The target is a putative toxin-antitoxin system toxin component of the PIN family, from bacteria.

Target sequence: MKVIIDTNVLLSAAWKDKTPEEVVLWILSQDDWEWVVSEDILTEYREVIHREKFGLDSEILDRWETIIRELTTLIDINIDIEFPRDKRDAKFLACALISQADYFITGDKDFSEAKKIINTTVISVSAFKNLVIQK

Starting nanobody, numbered sequentially along its chain: QVQLQESGGGLVQAGGSLRLSCVASGRISSFRIMVWFRQAPGKERKFVAAILDDVTVYAESVKGRFTISRDNAKNTVHLQMNSLKPEDTAVYYCHSLDLNTIKKYWGKGTQVTVSS

Folding the sequences together gives this model.
């Protein structure tokens, strides 16, 4: 199984929000699940978790830097996709297309607008916990 | 190099309790995910529980009955198993992912048998 995690879910996990942190721990603990990323996604992850306004502790930063560098599967993206609504969506769409990810995990606020990106199920972090982890 | 050794398995009546332990040899980083898996005869290996720091996750089939914990002073992870059912009969494996070295380790497993 392959999963893409939205940057806001990663940030929530780094803030120790209960559900995002549990979901990421579960994914990392499975031997048959892959957390897939692209270079552009990794760049966004690193930029966001290091923003001073979030004030993450240095030990927490070291943990998440190690996780995103070493425990993700890097996918080589060599396509240019324009997404009219949001340029940020383009990097996740490209990663989903090339990796054939099974899930894209987003924040709960985006769940009501969830759509299928070709073969990728877009799912909220709360729904992933309830429908995938707990079942 | 880390080696994992499980203990505490055995035969128990349904409704009973067991406490599994997994002792790690060698230096253990605070950045370590400890996981319990189980494998029933003729079945695929299945996730049971995991712990990183104070964050725990459980398979739905064991939630509320099993508790994962760790003792960093003894380099030990525990699985307290209460209200055991015959369906819990399996070989239980300790698994470790060290976030500093990115090395994965497996124990040899301990048999748990729950009789009616």
């Amino acid at each position: 199984m392959k999963v893409i995690i939205d940057t806001n879910v990663l940030l929530s996990a780094a803030w120790k929000d209960k559900t995002p942190e549990e979901v990421v721990l579960w994914i990392l603990s499975q031997d048959d699940w892959e957390w897939v990323v692209s270079e552009d996604i990794l760049t966004e992850y690193r930029e966001v978790i290091h923003r001073e306004k979030f004030g993450l502790d240095s030990e927490i930063l070291d943990r998440w830097e190690t996780i995103i560098r070493e425990l993700t599967t890097l996918i080589d993206i060599n396509i240019d996709i324009e997404f009219p609504r949001d340029k940020r969506d383009a990097k996740f769409l490209a990663c989903a297309l090339i990796s054939q990810a099974d899930y894209f995990i987003t924040g709960d606020k985006d769940f009501s607008e969830a759509k299928k990106i070709i073969n990728t199920t877009v799912i909220s972090v709360s729904a992933f916990k309830n429908l995938v982890i707990q079942k | 190099q880390v080696q994992l050794q499980e203990s505490g398995g055995g035969l128990v009546q349904a409704g009973g309790s067991l406490r599994l332990s997994c002792v790690a040899s060698g230096r253990i980083s605070s950045f370590r995910i400890m996981v319990w898996f189980r494998q029933a005869p003729g079945k695929e290996r299945k996730f049971v529980a995991a712990i990183l720091d104070d964050v725990t996750v459980y398979a739905e089939s064991v939630k509320g009955r099993f508790t994962i914990s760790r003792d960093n002073a003894k380099n030990t992870v525990h699985l307290q198993m209460n209200s055991l059912k015959p369906e819990d009969t399996a070989v239980y494996y300790c698994h470790s992912l060290d976030l500093n070295t990115i090395k994965k380790y497996w124990g040899k497993g301990t048999q748990v048998t729950v009789s009616s």

All structures and binding outcomes here are computed, not measured.

Would changing the binder's Asp53 to Tyr, Val57 to Asn and Ile102 to Tyr be expected to raise or lower binding?

Result: Lower it sharply, most likely. Originally, Asp53 forms a salt bridge with target Arg63, Val57 rests against target Glu22 and Leu25, and Ile102 meets target Glu70 and Leu71. The variant cannot be placed reliably, and no single change can be blamed. The starting nanobody remains the working design.

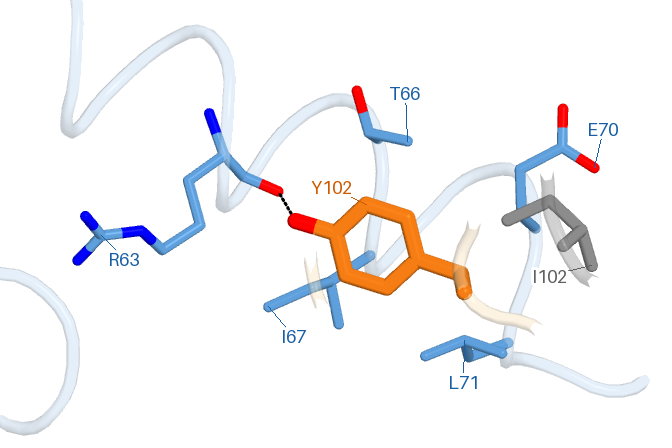
Ile102 to Tyr beside target Glu70 and Leu71, with the old side chain gray, the new one orange and target residues blue. Each close-up shows one of several predicted models, with close polar atoms joined by dashes; the discussion ignores those that don't recur across predictions.

How does a variant with Ser30 to Asp, Phe31 to Trp and Asp53 to Glu bind compared with the working design?

Result: It is predicted to bind about as well, and is not kept. The binder shifts: position 31 leaves target Asp62 and Arg63, while position 30 still has no steady partner. Glu53 pairs with target Lys16 instead of Arg63 but approaches the like-charged Glu21, so gains and losses may cancel.

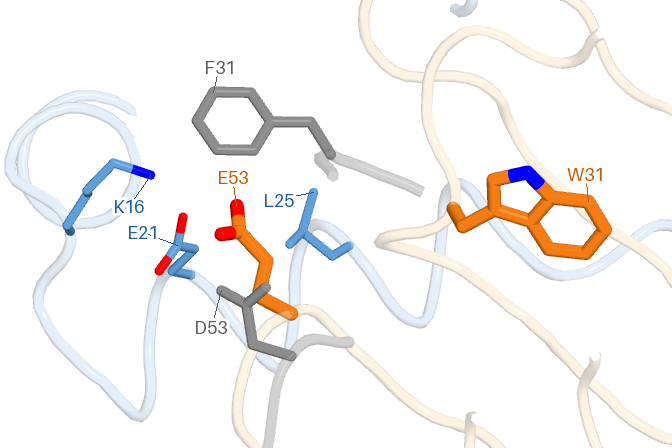
Asp53 to Glu and Phe31 to Trp, with target Lys16, Glu21 and Leu25.

Which way does predicted affinity move with Val35 to Tyr?

Result: Steeply downward. Val35 sits against target Ser29, and with tyrosine no dependable complex emerges. The ring probably needs more room than this spot offers.

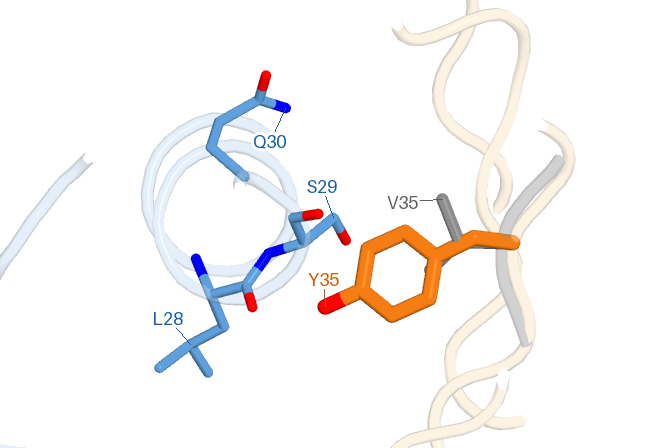
Val35 to Tyr, overlaid on the earlier pose near target Ser29.

How does the Val57 to Glu variant compare with the working design in affinity?

Result: It is predicted to fall far short. Valine touches target Glu22 and Leu25, so glutamate would bring a negative charge beside an acid and a hydrophobic side chain. That mismatch is plausible, though the variant's placement is uncertain.

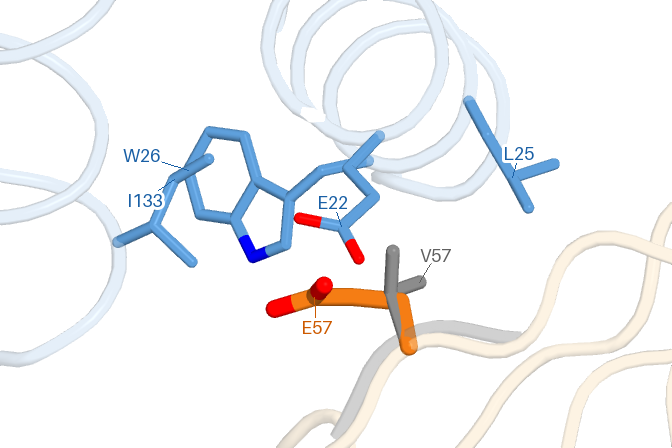
Val57 to Glu, overlaid on the earlier pose near target Glu22 and Leu25.

For Val55 to Arg, in which direction, if any, does binding move?

Result: Upward: predicted binding improves, and Arg55 joins the working design. Valine lay against target Glu21 and Leu25. In a shifted pose, arginine forms salt bridges with target Glu21 and Glu22, touches Lys18 and hydrogen-bonds to the Lys16 backbone. Its long, positive side chain appears well matched to this acidic patch.

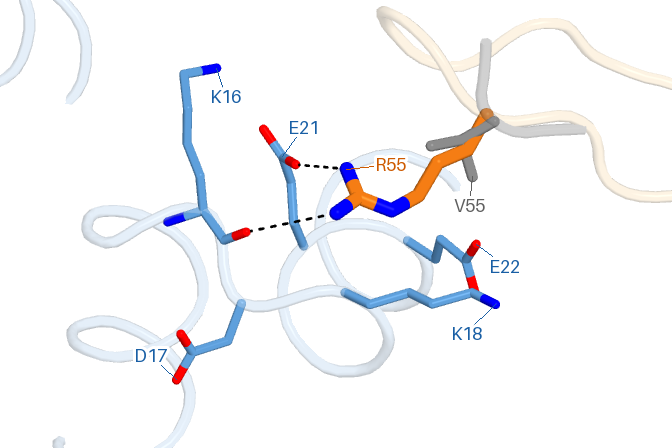
Val55 to Arg, with target Lys16, Glu21 and Glu22.

Would Lys104 to Ile be expected to raise or lower binding?

Result: Lower it greatly, most likely. Lys104 only grazes target Leu28, Gln30 and Leu71, yet the variant has no trustworthy pose. These faint contacts do not explain the loss.

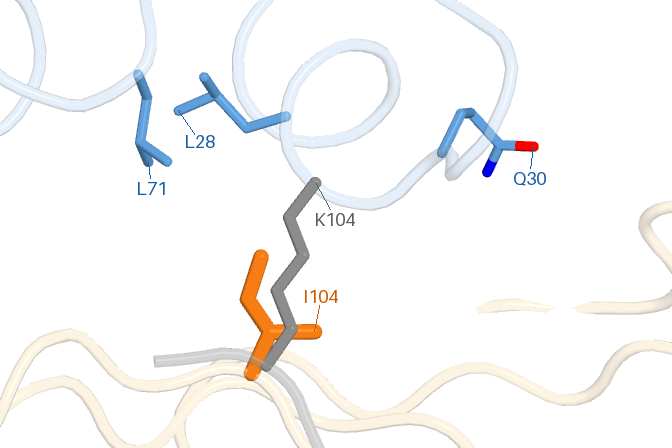
Lys104 to Ile, overlaid on the earlier pose near target Leu28, Gln30 and Leu71.

How does a variant with Phe31 to Ser, Val57 to Ile and Lys103 to Glu bind relative to the working design?

Result: It is predicted to bind more tightly, and all three changes carry forward. None of these positions had a steady contact in the previous working design. As the binder resettles, Ser31 hydrogen-bonds to target Arg63 and Ile57 reaches the hydrophobic target residues Leu25, Trp26 and Ile133, while Glu103 stays unengaged. The new contacts look favorable, but the credit cannot be divided.

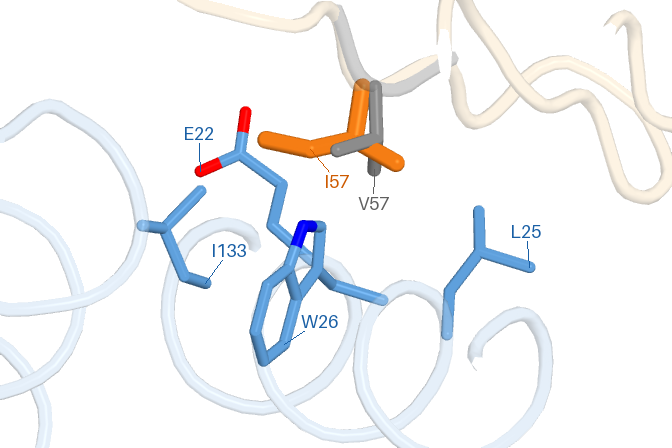
Val57 to Ile, with target Leu25, Trp26 and Ile133.

Which way does computed affinity move with Arg55 to Val?

Result: Far downward. Valine still touches target Glu21, Glu22 and Leu25, but cannot supply the salt bridge to Glu21 or the hydrogen bond to the Lys16 backbone. This reversal suggests that arginine's polar contacts matter beyond simple packing.

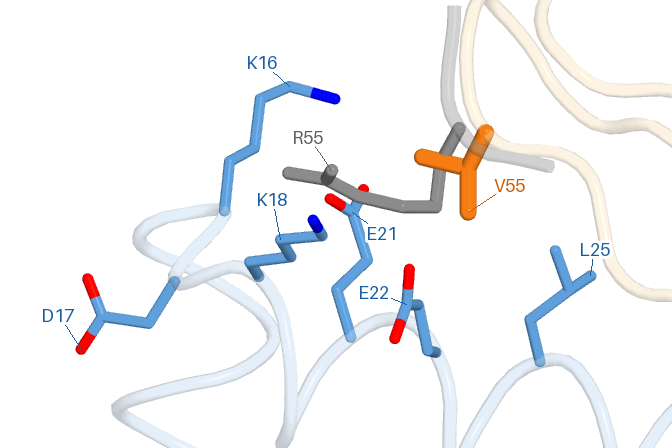
Arg55 to Val, with target Lys16, Glu21 and Leu25.

How does the Arg55 to Tyr variant compare with the working design in affinity?

Result: It falls far short in the prediction, with no reliable placement on the target. Tyrosine is large and can donate a hydrogen bond, but lacks the charge that pairs arginine with target Glu21, which may be the problem.

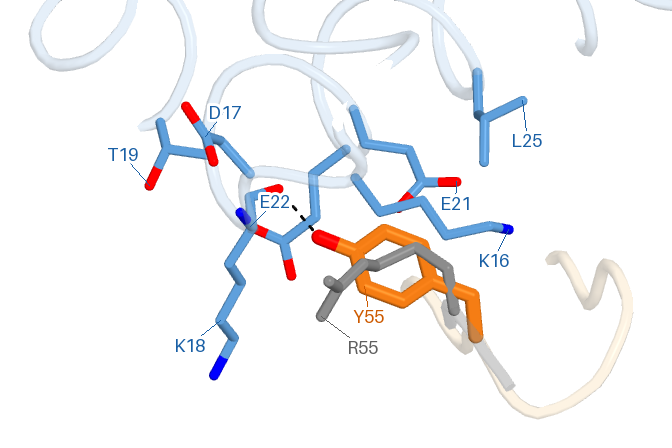
Arg55 to Tyr, with target Lys16, Glu21 and Glu22.

For Ala50 to Tyr, Ile57 to Asn and Leu97 to Trp together, where does binding go?

Result: Downward: modelled binding deteriorates severely. Beforehand, Ala50 touches target Leu25, Ile57 covers target Leu25, Trp26 and Ile133, and Leu97 meets target Leu71. Crowding by the rings or lost hydrophobic contact could be responsible, but the combined variant gives no credible pose to inspect.

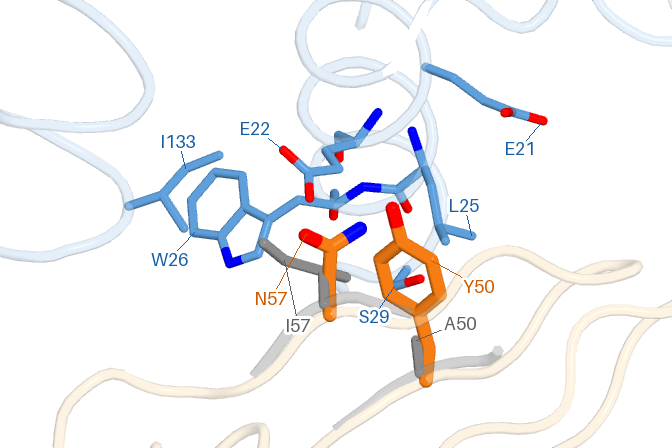
Ile57 to Asn and Ala50 to Tyr, overlaid on the earlier pose near target Leu25 and Trp26.

Would Leu52 to Ser be expected to raise or lower binding?

Result: Lower it substantially, most likely. Leu52 lies against target Leu25 and Arg63, whereas serine only brushes Leu25. The hydrogen bond from binder Ser31 to target Arg63 also disappears. A small polar residue seems unable to fill leucine's place.

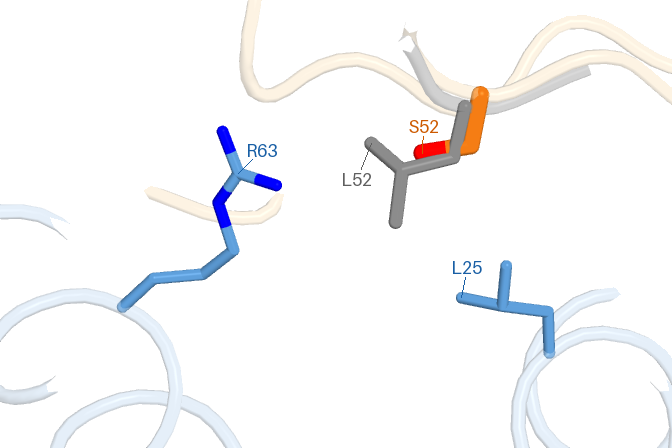
Leu52 to Ser, with target Leu25 and Arg63.

How does the Leu52 to Lys variant bind compared with the working design?

Result: It is predicted to bind much more weakly. Lysine preserves contact with target Leu25 but puts a positive charge near Arg63, which again loses its hydrogen bond to binder Ser31. Taken with serine, this suggests that position 52 needs uncharged, hydrophobic bulk.

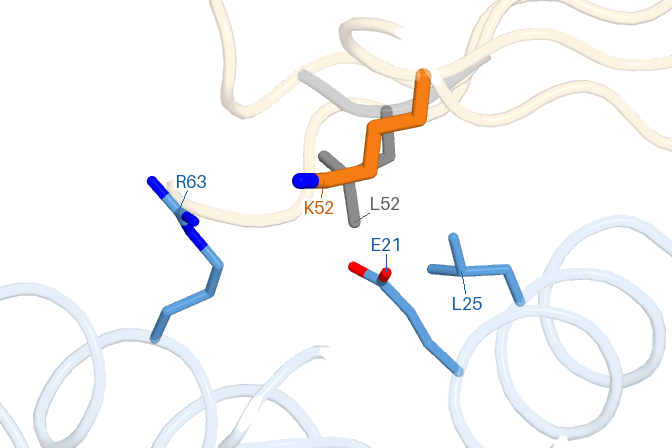
Leu52 to Lys, with target Glu21, Leu25 and Arg63.

Which way does predicted affinity move with Lys104 to Arg?

Result: Upward, and Arg104 enters the working design. Where lysine had no lasting contact, arginine hydrogen-bonds to the backbone of target Leu28 and rests against Asp31. Both side chains are positive, so the gain probably comes from arginine's reach and broader hydrogen-bonding tip.

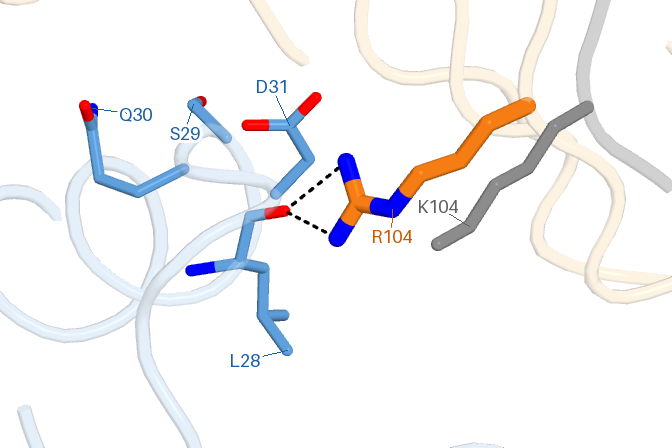
Lys104 to Arg, with target Leu28 and Asp31.

How does a variant with Ser31 to Trp, Arg55 to Ala and Ile57 to Val compare in affinity?

Result: It is predicted to fall short of the working design. Trp31 trades a hydrogen bond for packing against target Asp62, Arg63 and Thr66. Ala55 retains only a touch on target Glu21, and Val57 contacts target Trp26 but no longer Ile133. New contacts, including a salt bridge from binder Asp54 to target Lys16, may cushion the loss of arginine, though the effects cannot be separated.

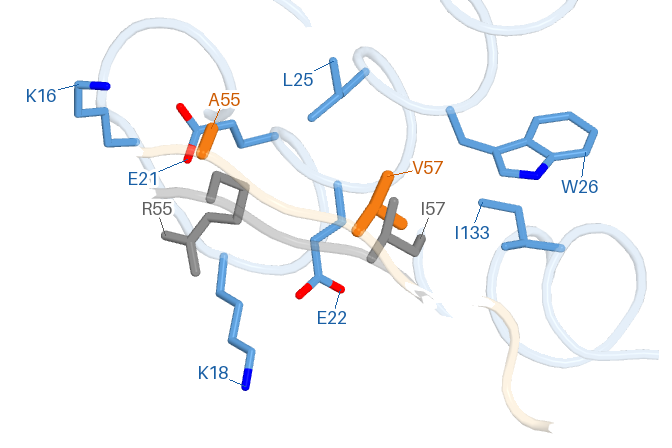
Arg55 to Ala and Ile57 to Val, with target Glu21, Leu25 and Ile133.

For Ala50 to Met, Ile51 to Pro and Thr56 to Ser, in which direction, if any, does binding move?

Result: Downward: predicted binding deteriorates greatly. Met50 adds target Trp26 to the existing Leu25 contact, while positions 51 and 56 lose their faint contacts. Binder Ile33, Val35 and Leu52 part from target Leu28, Ser29 and Leu25, respectively. Proline may distort the backbone, or methionine may displace its neighbors.

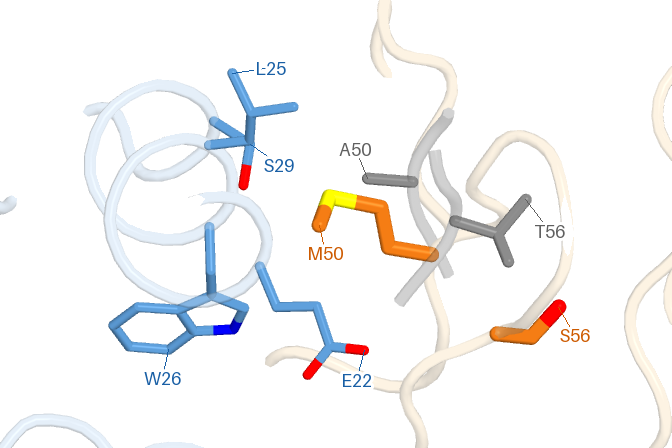
Ala50 to Met and Thr56 to Ser, with target Glu22, Leu25 and Trp26.

With Arg104 now present, would Arg55 to Tyr be expected to raise or lower binding?

Result: Lower it sharply, most likely. Tyrosine hydrogen-bonds to target Lys16 and lies against Glu21 and Leu25, but the salt bridge to Glu21 is gone. Binder Ser31 and Asp53 also lose their links to target Arg63 and Lys16, respectively. Again, bulk and hydrogen bonding seem insufficient without the charge.

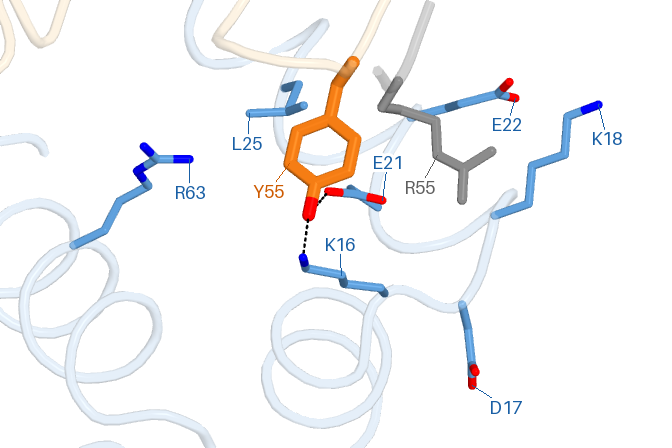
Arg55 to Tyr, with target Lys16, Glu21, Leu25 and Arg63.

The best design overall carries Phe31 to Ser, Val55 to Arg, Val57 to Ile, Lys103 to Glu and Lys104 to Arg. It has a confidently modelled interface and is predicted to bind far better than the starting nanobody.

Final sequence: QVQLQESGGGLVQAGGSLRLSCVASGRISSSRIMVWFRQAPGKERKFVAAILDDRTIYAESVKGRFTISRDNAKNTVHLQMNSLKPEDTAVYYCHSLDLNTIERYWGKGTQVTVSS

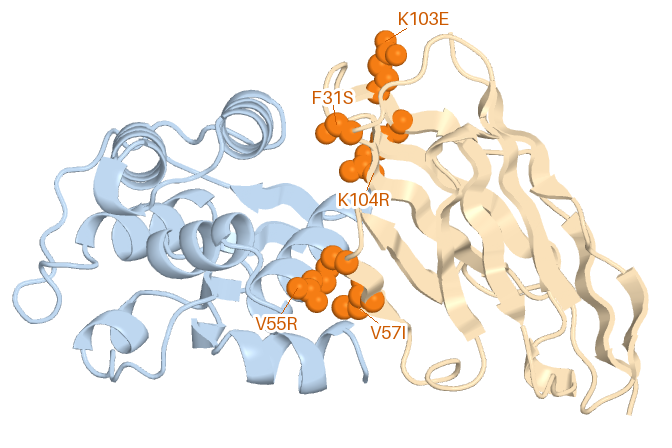
The whole final complex, with the target pale blue, the binder pale orange and side chains that differ from the start as orange spheres.

Against this target, the predictions favor a hydrophobic center bordered by polar contacts. Binder Ile33, Ala50, Leu52 and Ile57 gather around target Leu25, while binder Leu97, Leu99 and Ile102 cover the area of target Ile67 and Leu71. Single changes most clearly support arginine at 55 for target Glu21 and the Lys16 backbone, arginine at 104 for the target's Leu28 backbone, leucine at 52 and a compact valine at 35. Binder Ser31 and Asp53 give target Arg63 polar partners, though neither is tested alone.

The predictions disfavor a neutral residue at 55, a bulky ring at 35, a small polar or positive side chain at 52, an acid at 57 and isoleucine at 104.